# Replacements in a nanobody against a viral metagenome methyltransferase

Target, a methyltransferase from a viral metagenome (possibly a single domain): MKMEGQYTFNNWYIPQRMMDGINRYLDYGVIPGGFLQAVICNDLMEAACRADIENRNNLPAFVAFFYHHTPSGCWGSQEKMLAWHERGGLTCN

Starting nanobody, numbered sequentially: QVQLQESGGGLVQAGGSLRLSCAASGSIPNFFLMGWYRQAPGKLRELVAAITFTGVAKYADSVKGRFTISRDNAKNTVYLQMNSLKAEDTAVYYCNARASSRLRDYEYWGQGTQVTVSS

Predicted starting complex, target first:
């Protein structure tokens, strides 16, 4: 199911309610809640266990979003997440 | 191979408006960031505005409230609406895009478009 302005990947989507946390992380480096941390840190088991039903059913969209549409340095491990946080995200100046 | 082509530059009177466009062509990757830089003669190239894939925008202090960045992901195009133009906005404006592919980041630049603001 797709809504206008919503990220989709095949038949999966990122629920729009999750986008504020994703955007704060990307733009300012604000560490999100446990589910998104698990996705960002590439921790499949933790992501699946922390996800509510809607997020679990759409986990591939979260993965595809970070893989395809975000800087390579902002995801993949806890070390990368913490470094992204310390730099303050995509903030320039 | 990606090429960025700017358009919409030109001569405009102070207080006027221009809209810049930058379209990507070639083997177009997924750009996580698109934006505009400018360089006036004798000065360093500076960021004007940038916008993420999801539409989050950042602006230089000198253009906040006057310029608006937007992007059309389906057309791989970024726009800069420049209102209330001043002489100090005179510069060559460069399109910039950054993409991630196979865990590597790539940066692309356009050739630039001249914006001249006359009194």
């Amino acid at each position: 199911m797709k809504m206008e302005g919503q990220y989709t990947f095949n038949n999966w989507y990122i629920p729009q309610r999750m986008m504020d946390g994703i955007n704060r992380y990307l733009d300012y480096g604000v560490i999100p809640g446990g589910f998104l941390q698990a996705v960002i840190c590439n921790d499949l088991m933790e992501a699946a266990c922390r996800a509510d039903i809607e997020n679990r059913n759409n986990l591939p969209a979260f993965v595809a979003f970070f893989y395809h549409h975000t800087p390579s340095g902002c995801w993949g491990s806890q070390e990368k997440m913490l470094a992204w946080h310390e730099r303050g995200g995509l903030t320039c100046n | 191979q990606v090429q960025l082509q700017e358009s919409g530059g030109g001569l405009v009177q102070a207080g006027g408006s221009l809209r810049l466009s930058c379209a990507a062509s070639g083997s177009i990757p997924n750009f996580f960031l698109m934006g505009w830089y400018r360089q006036a003669p004798g000065k360093l190239r500076e960021l004007v505005a940038a916008i993420t894939f999801t539409g989050v925008a950042k602006y230089a202090d000198s253009v906040k409230g006057r310029f608006t960045i937007s992007r059309d992901n389906a057309k791989n195009t970024v726009y800069l609406q420049m209102n209330s133009l001043k002489a100090e906005d005179t510069a060559v404006y460069y399109c910039n895009a950054r993409a991630s592919s196979r865990l590597r980041d790539y940066e692309y630049w356009g050739q630039g478009t001249q914006v001249t603001v006359s009194s």

Every structure and binding outcome here is computed, and none is measured.

## Trial 1: K58L and L103G

Applied together, K58L and L103G are predicted to benefit binding. In CDR2, position 58 moves from target C92 to T91. In CDR3, L103 gives up packing against target Y67 and W75, while the glycine forms a backbone-to-backbone hydrogen bond with Y67, perhaps because the loop can approach more closely.

The pose shifts: binder T52 gains target D27 and L90, while binder N30 and F53 leave target H69. Neither replacement can be credited alone, and both enter the current lead.

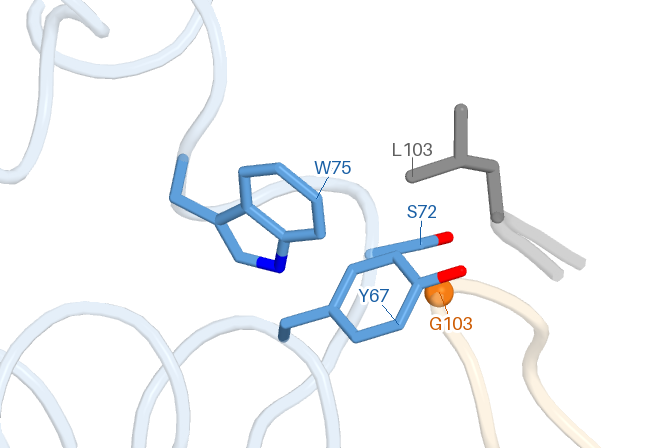
L103G beside target Y67, S72 and W75, with the old side chain gray, the new residue orange and the target blue. These views use one predicted model apiece and draw its polar contacts as dashes; the description keeps to bonds found in a majority of the models.

## Trial 2: F32M and G103L

For F32M with G103L, the prediction is a large loss of affinity. In the current lead, CDR1's F32 rests against target T70, P71 and L90, and G103 bonds to target Y67. The variant cannot be placed reliably, so disruption of those contacts is only an inference. The lead stays.

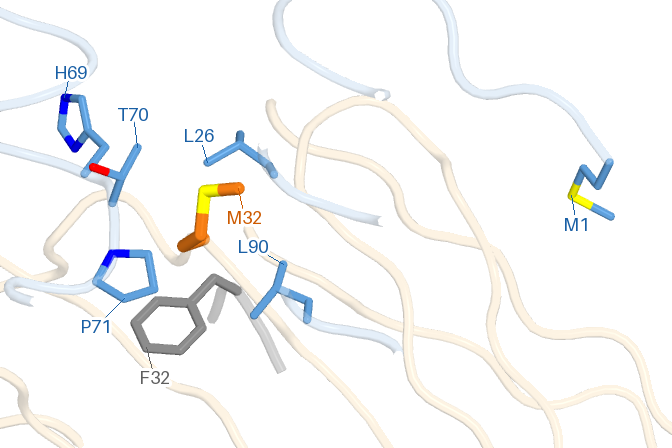
F32M among target residues including T70, P71 and L90.

## Trial 3: L58Y and D105N

With L58Y and D105N present, the binder's hold is expected to loosen. Y58 keeps target T91 and adds a hydrogen bond to D27, but binder T52 loses its own bond there. In CDR3, N105 retains both hydrogen bonds to target S72 but stops packing against P71 and S72. The new bond looks like an exchange rather than a gain, and neither replacement is kept.

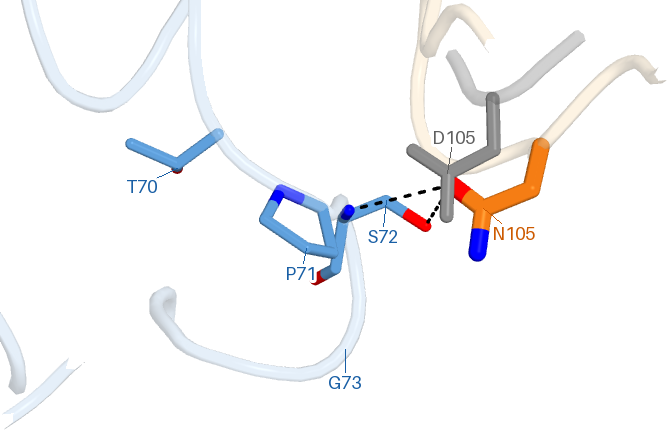
D105N beside target T70, P71, S72 and G73.

## Trial 4: T54S and S100Q

The binder with T54S and S100Q is predicted to underperform the current lead. In CDR2, S54 preserves threonine's contacts with target N23 and D27. In CDR3, Q100 keeps the bond to target T70's backbone and also reaches Y67's, while binder R102 and G103 lose their bonds to Y67. The longer side chain may displace its own neighbours. The pair is dropped.

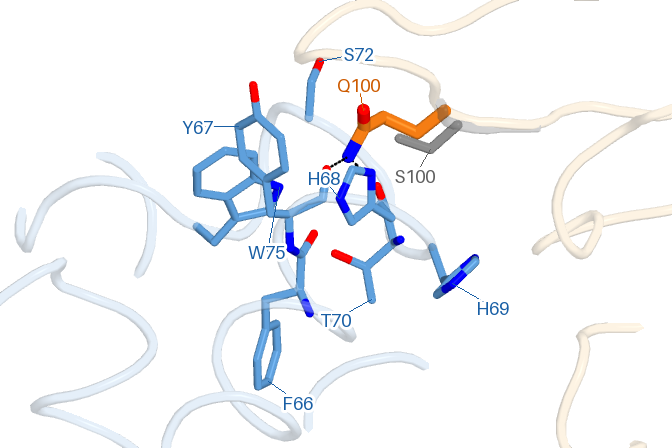
S100Q with target residues including Y67, H69, T70 and S72.

## Trial 5: F53I and R102G

F53I and R102G are predicted to be detrimental to binding. CDR2's F53 covers target M1, K2 and M3, whereas isoleucine reaches only M3. In CDR3, G102 keeps the backbone hydrogen bond to target Y67 but loses arginine's packing there. Reduced coverage at either site could explain the result, and the lead is unchanged.

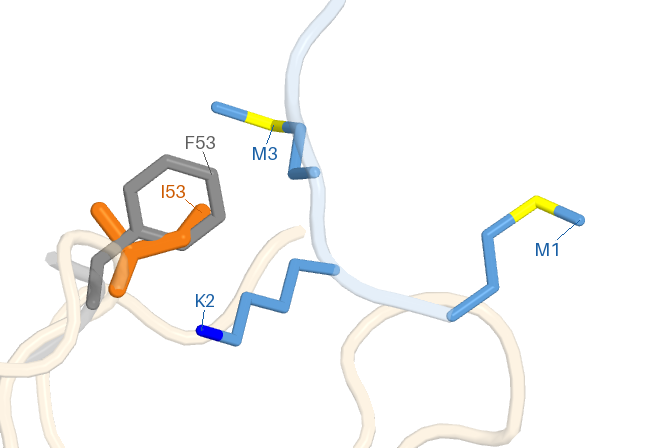
F53I beside target M1, K2 and M3.

## Trial 6: L58Q and D105E

For L58Q with D105E, the computed outcome is a large drop in affinity. Polar Q58 only grazes target L90 and T91, where leucine sat against T91. The longer E105 keeps just one of two hydrogen bonds to target S72, suggesting that charge alone is insufficient. The binder also shifts, separating its T52 from target D27. Both replacements are discarded.

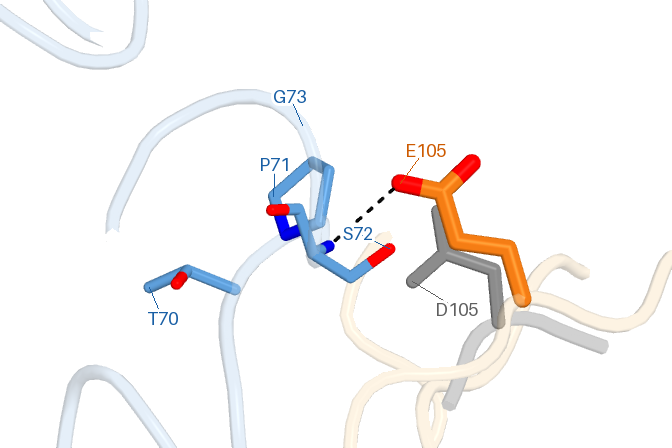
D105E beside target T70, P71, S72 and G73.

## Trial 7: S101T and G103T

Given S101T and G103T, the modelled hold loosens greatly. Binder S101 only skims target Y67 and H68, while G103 bonds to Y67's backbone. Two branched side chains may crowd this stretch of CDR3, although there is no dependable pose to check. The current lead stands.

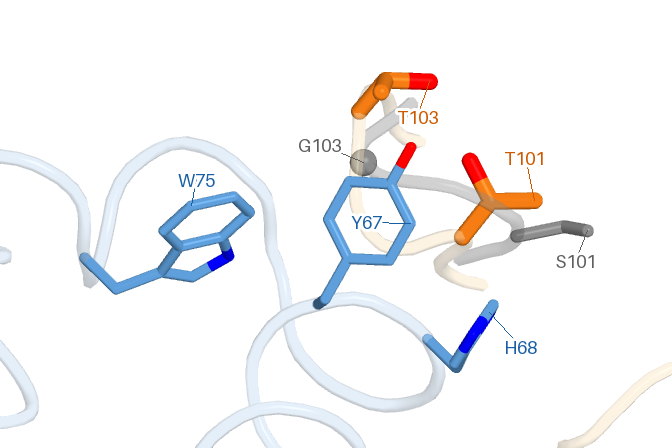
G103T and S101T, laid onto the earlier design's pose, near target Y67, H68 and W75.

## Trial 8: L58F and G103D

With L58F and G103D, predicted binding falls far below the current lead's. F58 still contacts target T91. D103, however, loses glycine's bond to target Y67 and merely brushes S72, and binder R102 loses its Y67 bond too. That points toward position 103 without isolating it. Neither replacement is retained.

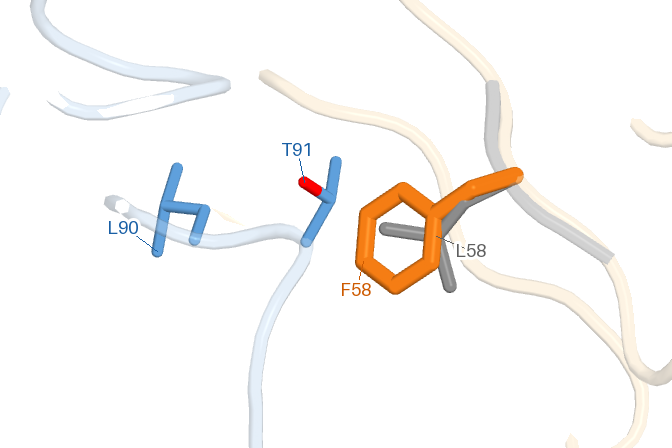
L58F near target L90 and T91, with the old binder laid onto the new pose.

## Trial 9: I28E and T54S

Applied to this binder, I28E and T54S are predicted to improve binding. CDR1 position 28 has no consistent target contact before or after. S54, like threonine, lies against target N23 and hydrogen-bonds to D27, and binder V56 gains packing against D27.

Those contacts also appear in trial 4, so they do not explain the gain. The differing outcomes suggest that the accompanying replacement matters. I28E and T54S both join the current lead.

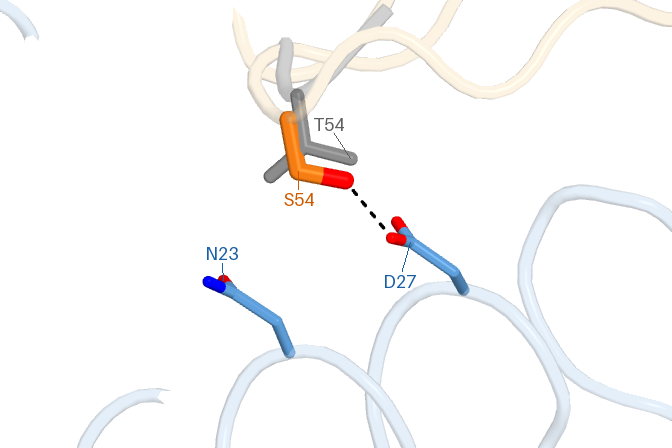
T54S beside target N23 and D27.

## Trial 10: S54G and V56T

For S54G with V56T, the predicted outcome is a loss of affinity. G54 gives up serine's packing against target N23 and its bond to D27. T56 keeps valine's contacts with target D27, Y28 and T91 and adds a D27 hydrogen bond. A hydroxyl at 56 apparently cannot substitute for one at 54, and the pair is dropped.

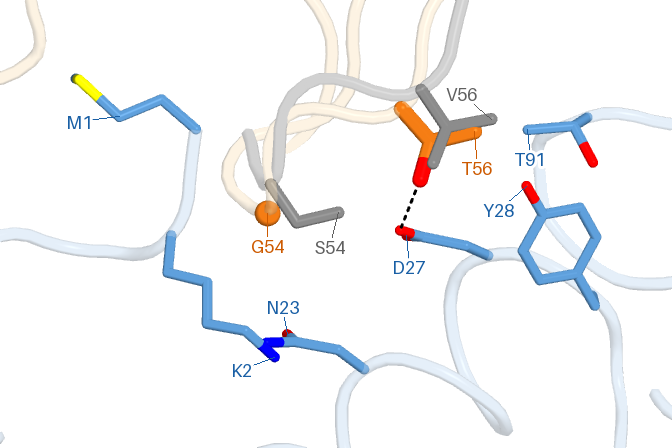
V56T and S54G with target residues including N23, D27, Y28 and T91.

## Trial 11: V56H and S100T

With V56H and S100T present, the hold is expected to weaken sharply. H56 gains a hydrogen bond to target D27 but loses T91. T100 keeps its bond to target T70 while trading H69 for H68, and binder F32 also loses contact with T70. The extra methyl may disturb a snug site, though histidine could contribute too. The lead stays.

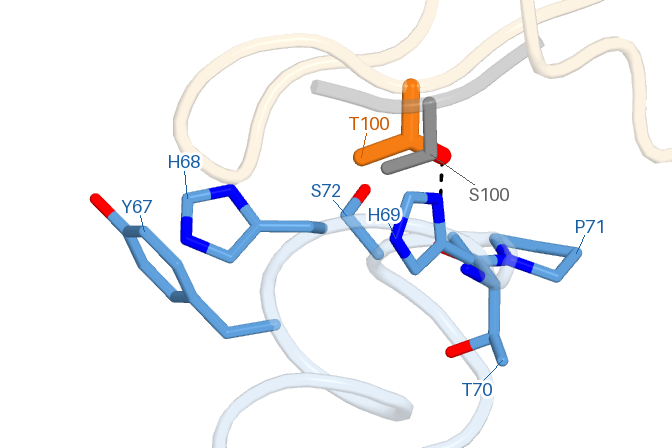
S100T with target residues including H68, H69 and T70.

## Trial 12: S54T and V56R

The binder with S54T and V56R trails the current lead by a wide margin in predicted affinity. R56 forms a salt bridge with target D27 but abandons Y28 and T91. The pose shifts, T54 bonds to target N23 instead of D27, and binder T52 loses D27 as well. Threonine at 54 is tolerated in an earlier lead, making the long arginine the likelier cause. Neither is kept.

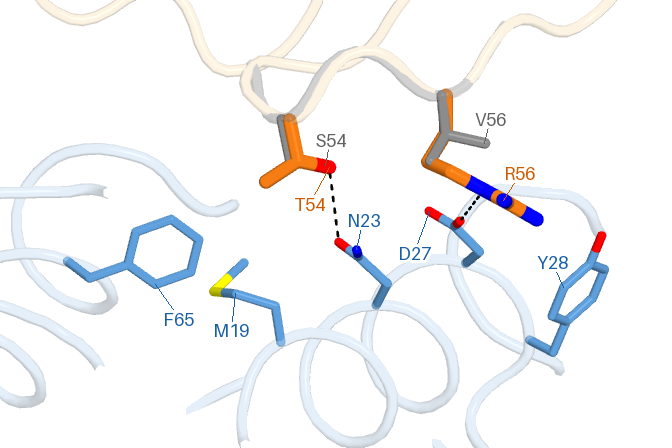
S54T and V56R near target N23, D27, Y28 and F65, with the old binder laid onto the new pose.

## Trial 13: F32L and S101H

F32L and S101H are predicted to harm binding. L32 keeps target T70 and P71 but misses L90, which the aromatic ring reaches. H101 remains peripheral, just brushing target H68. The shorter reach at 32 is a plausible cause, and the current lead is unchanged.

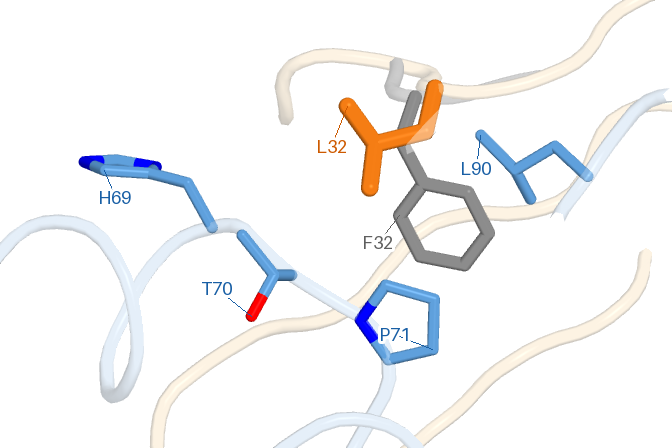
F32L beside target H69, T70, P71 and L90.

## Trial 14: P29S and V56P

For P29S with V56P, the prediction is a gain of affinity. CDR1 position 29 makes no lasting target contact either way. P56 keeps target D27 and Y28 but loses T91, so the contacts do not explain the improvement. Removing one proline and adding another may alter loop shape or flexibility. Both enter the current lead.

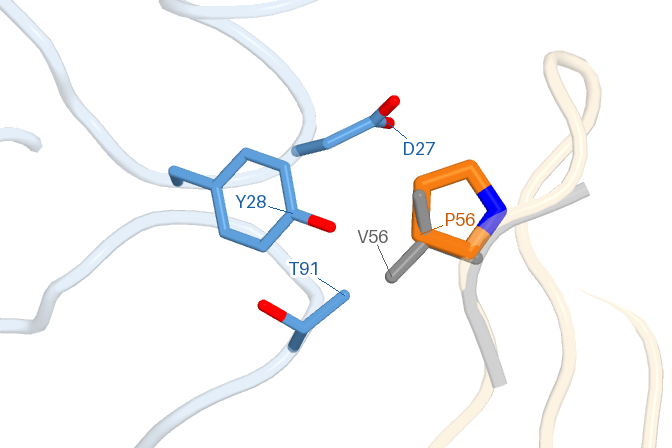
V56P beside target D27, Y28 and T91.

## Trial 15: S100G and G103L

Given S100G and G103L, the modelled hold loosens. G100 loses serine's hydrogen bond to the backbone of target T70. L103 gains packing against target W75 but forfeits the backbone bond to Y67. Binder D72 also comes near target E4, a potentially repulsive pairing. The added hydrophobic contact seems insufficient compensation, and the pair is discarded.

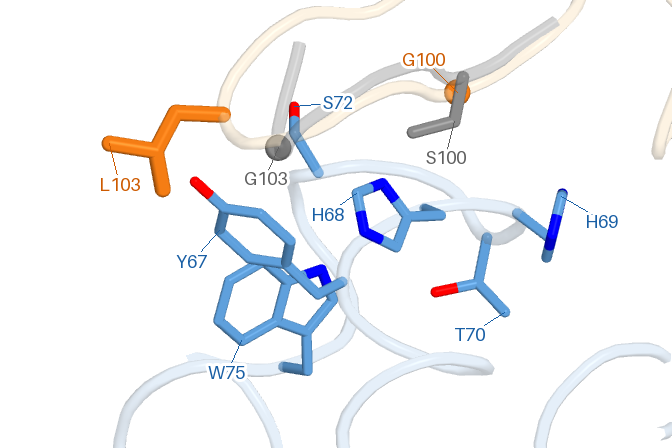
S100G and G103L with target residues including Y67, T70 and W75.

## Trial 16: F53L and S100D

The binder with F53L and S100D is predicted to bind far less well than the current lead. Leucine may cover target M1 and M3 less fully than F53 does. Aspartate, unlike serine, cannot normally donate a side-chain hydrogen bond to target T70's backbone. Without a reliable pose, both explanations remain tentative. The lead stays.

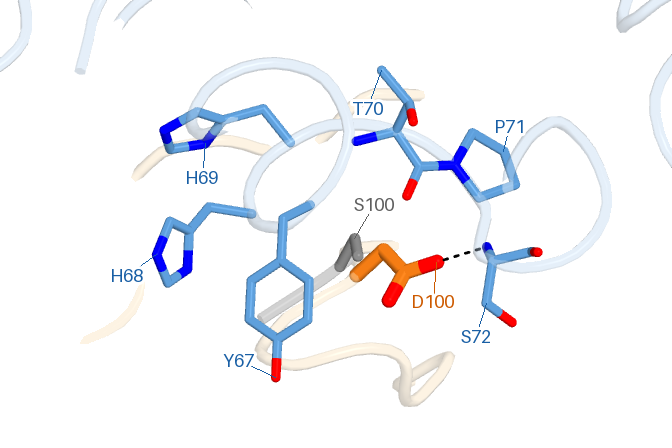
S100D with target residues including H69, T70 and P71.

## The resulting design

The best design is the lead from trial 14, carrying I28E, P29S, T54S, V56P, K58L and L103G. It is predicted to bind far better than the starting nanobody, with a confidently modelled interface.

Final sequence: QVQLQESGGGLVQAGGSLRLSCAASGSESNFFLMGWYRQAPGKLRELVAAITFSGPALYADSVKGRFTISRDNAKNTVYLQMNSLKAEDTAVYYCNARASSRGRDYEYWGQGTQVTVSS

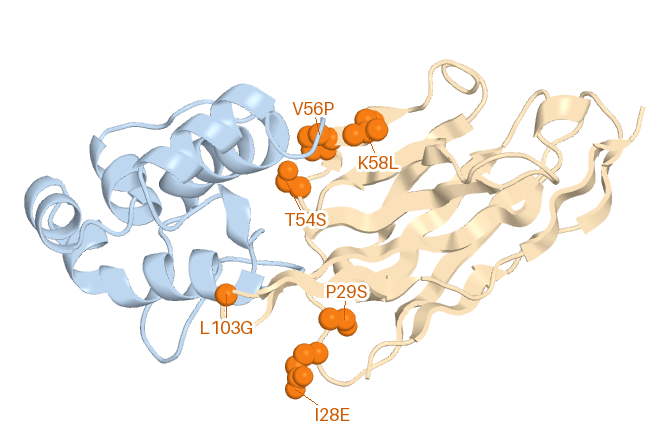
The final complex, with the target pale blue, the binder pale orange and the changed side chains as orange spheres.

## What this target wants from a binder

Because every trial pairs two replacements, preferences at single positions are inferences.

In CDR3, the predictions favor close hydrogen bonding along target Y67 to S72. That means a small hydroxyl at binder 100 for target T70, arginine at 102 and glycine at 103 for Y67, and a short carboxylate at 105 for S72. They also favor phenylalanine at binder 32, spanning target T70, P71 and L90, and at 53, covering M1 and M3.

Around target D27, the favored CDR2 offers hydroxyls at 52 and 54 and a compact proline at 56, with leucine at 58 against target T91. Binder E28 and S29 accompany predicted gains without an evident contact role.

The predictions disfavor variants that add a side chain at 103, replace serine at 100, remove either aromatic ring, or put large polar residues at 56 or 58. An extra hydrogen bond or salt bridge to target D27 does not rescue predicted affinity when established contacts are lost.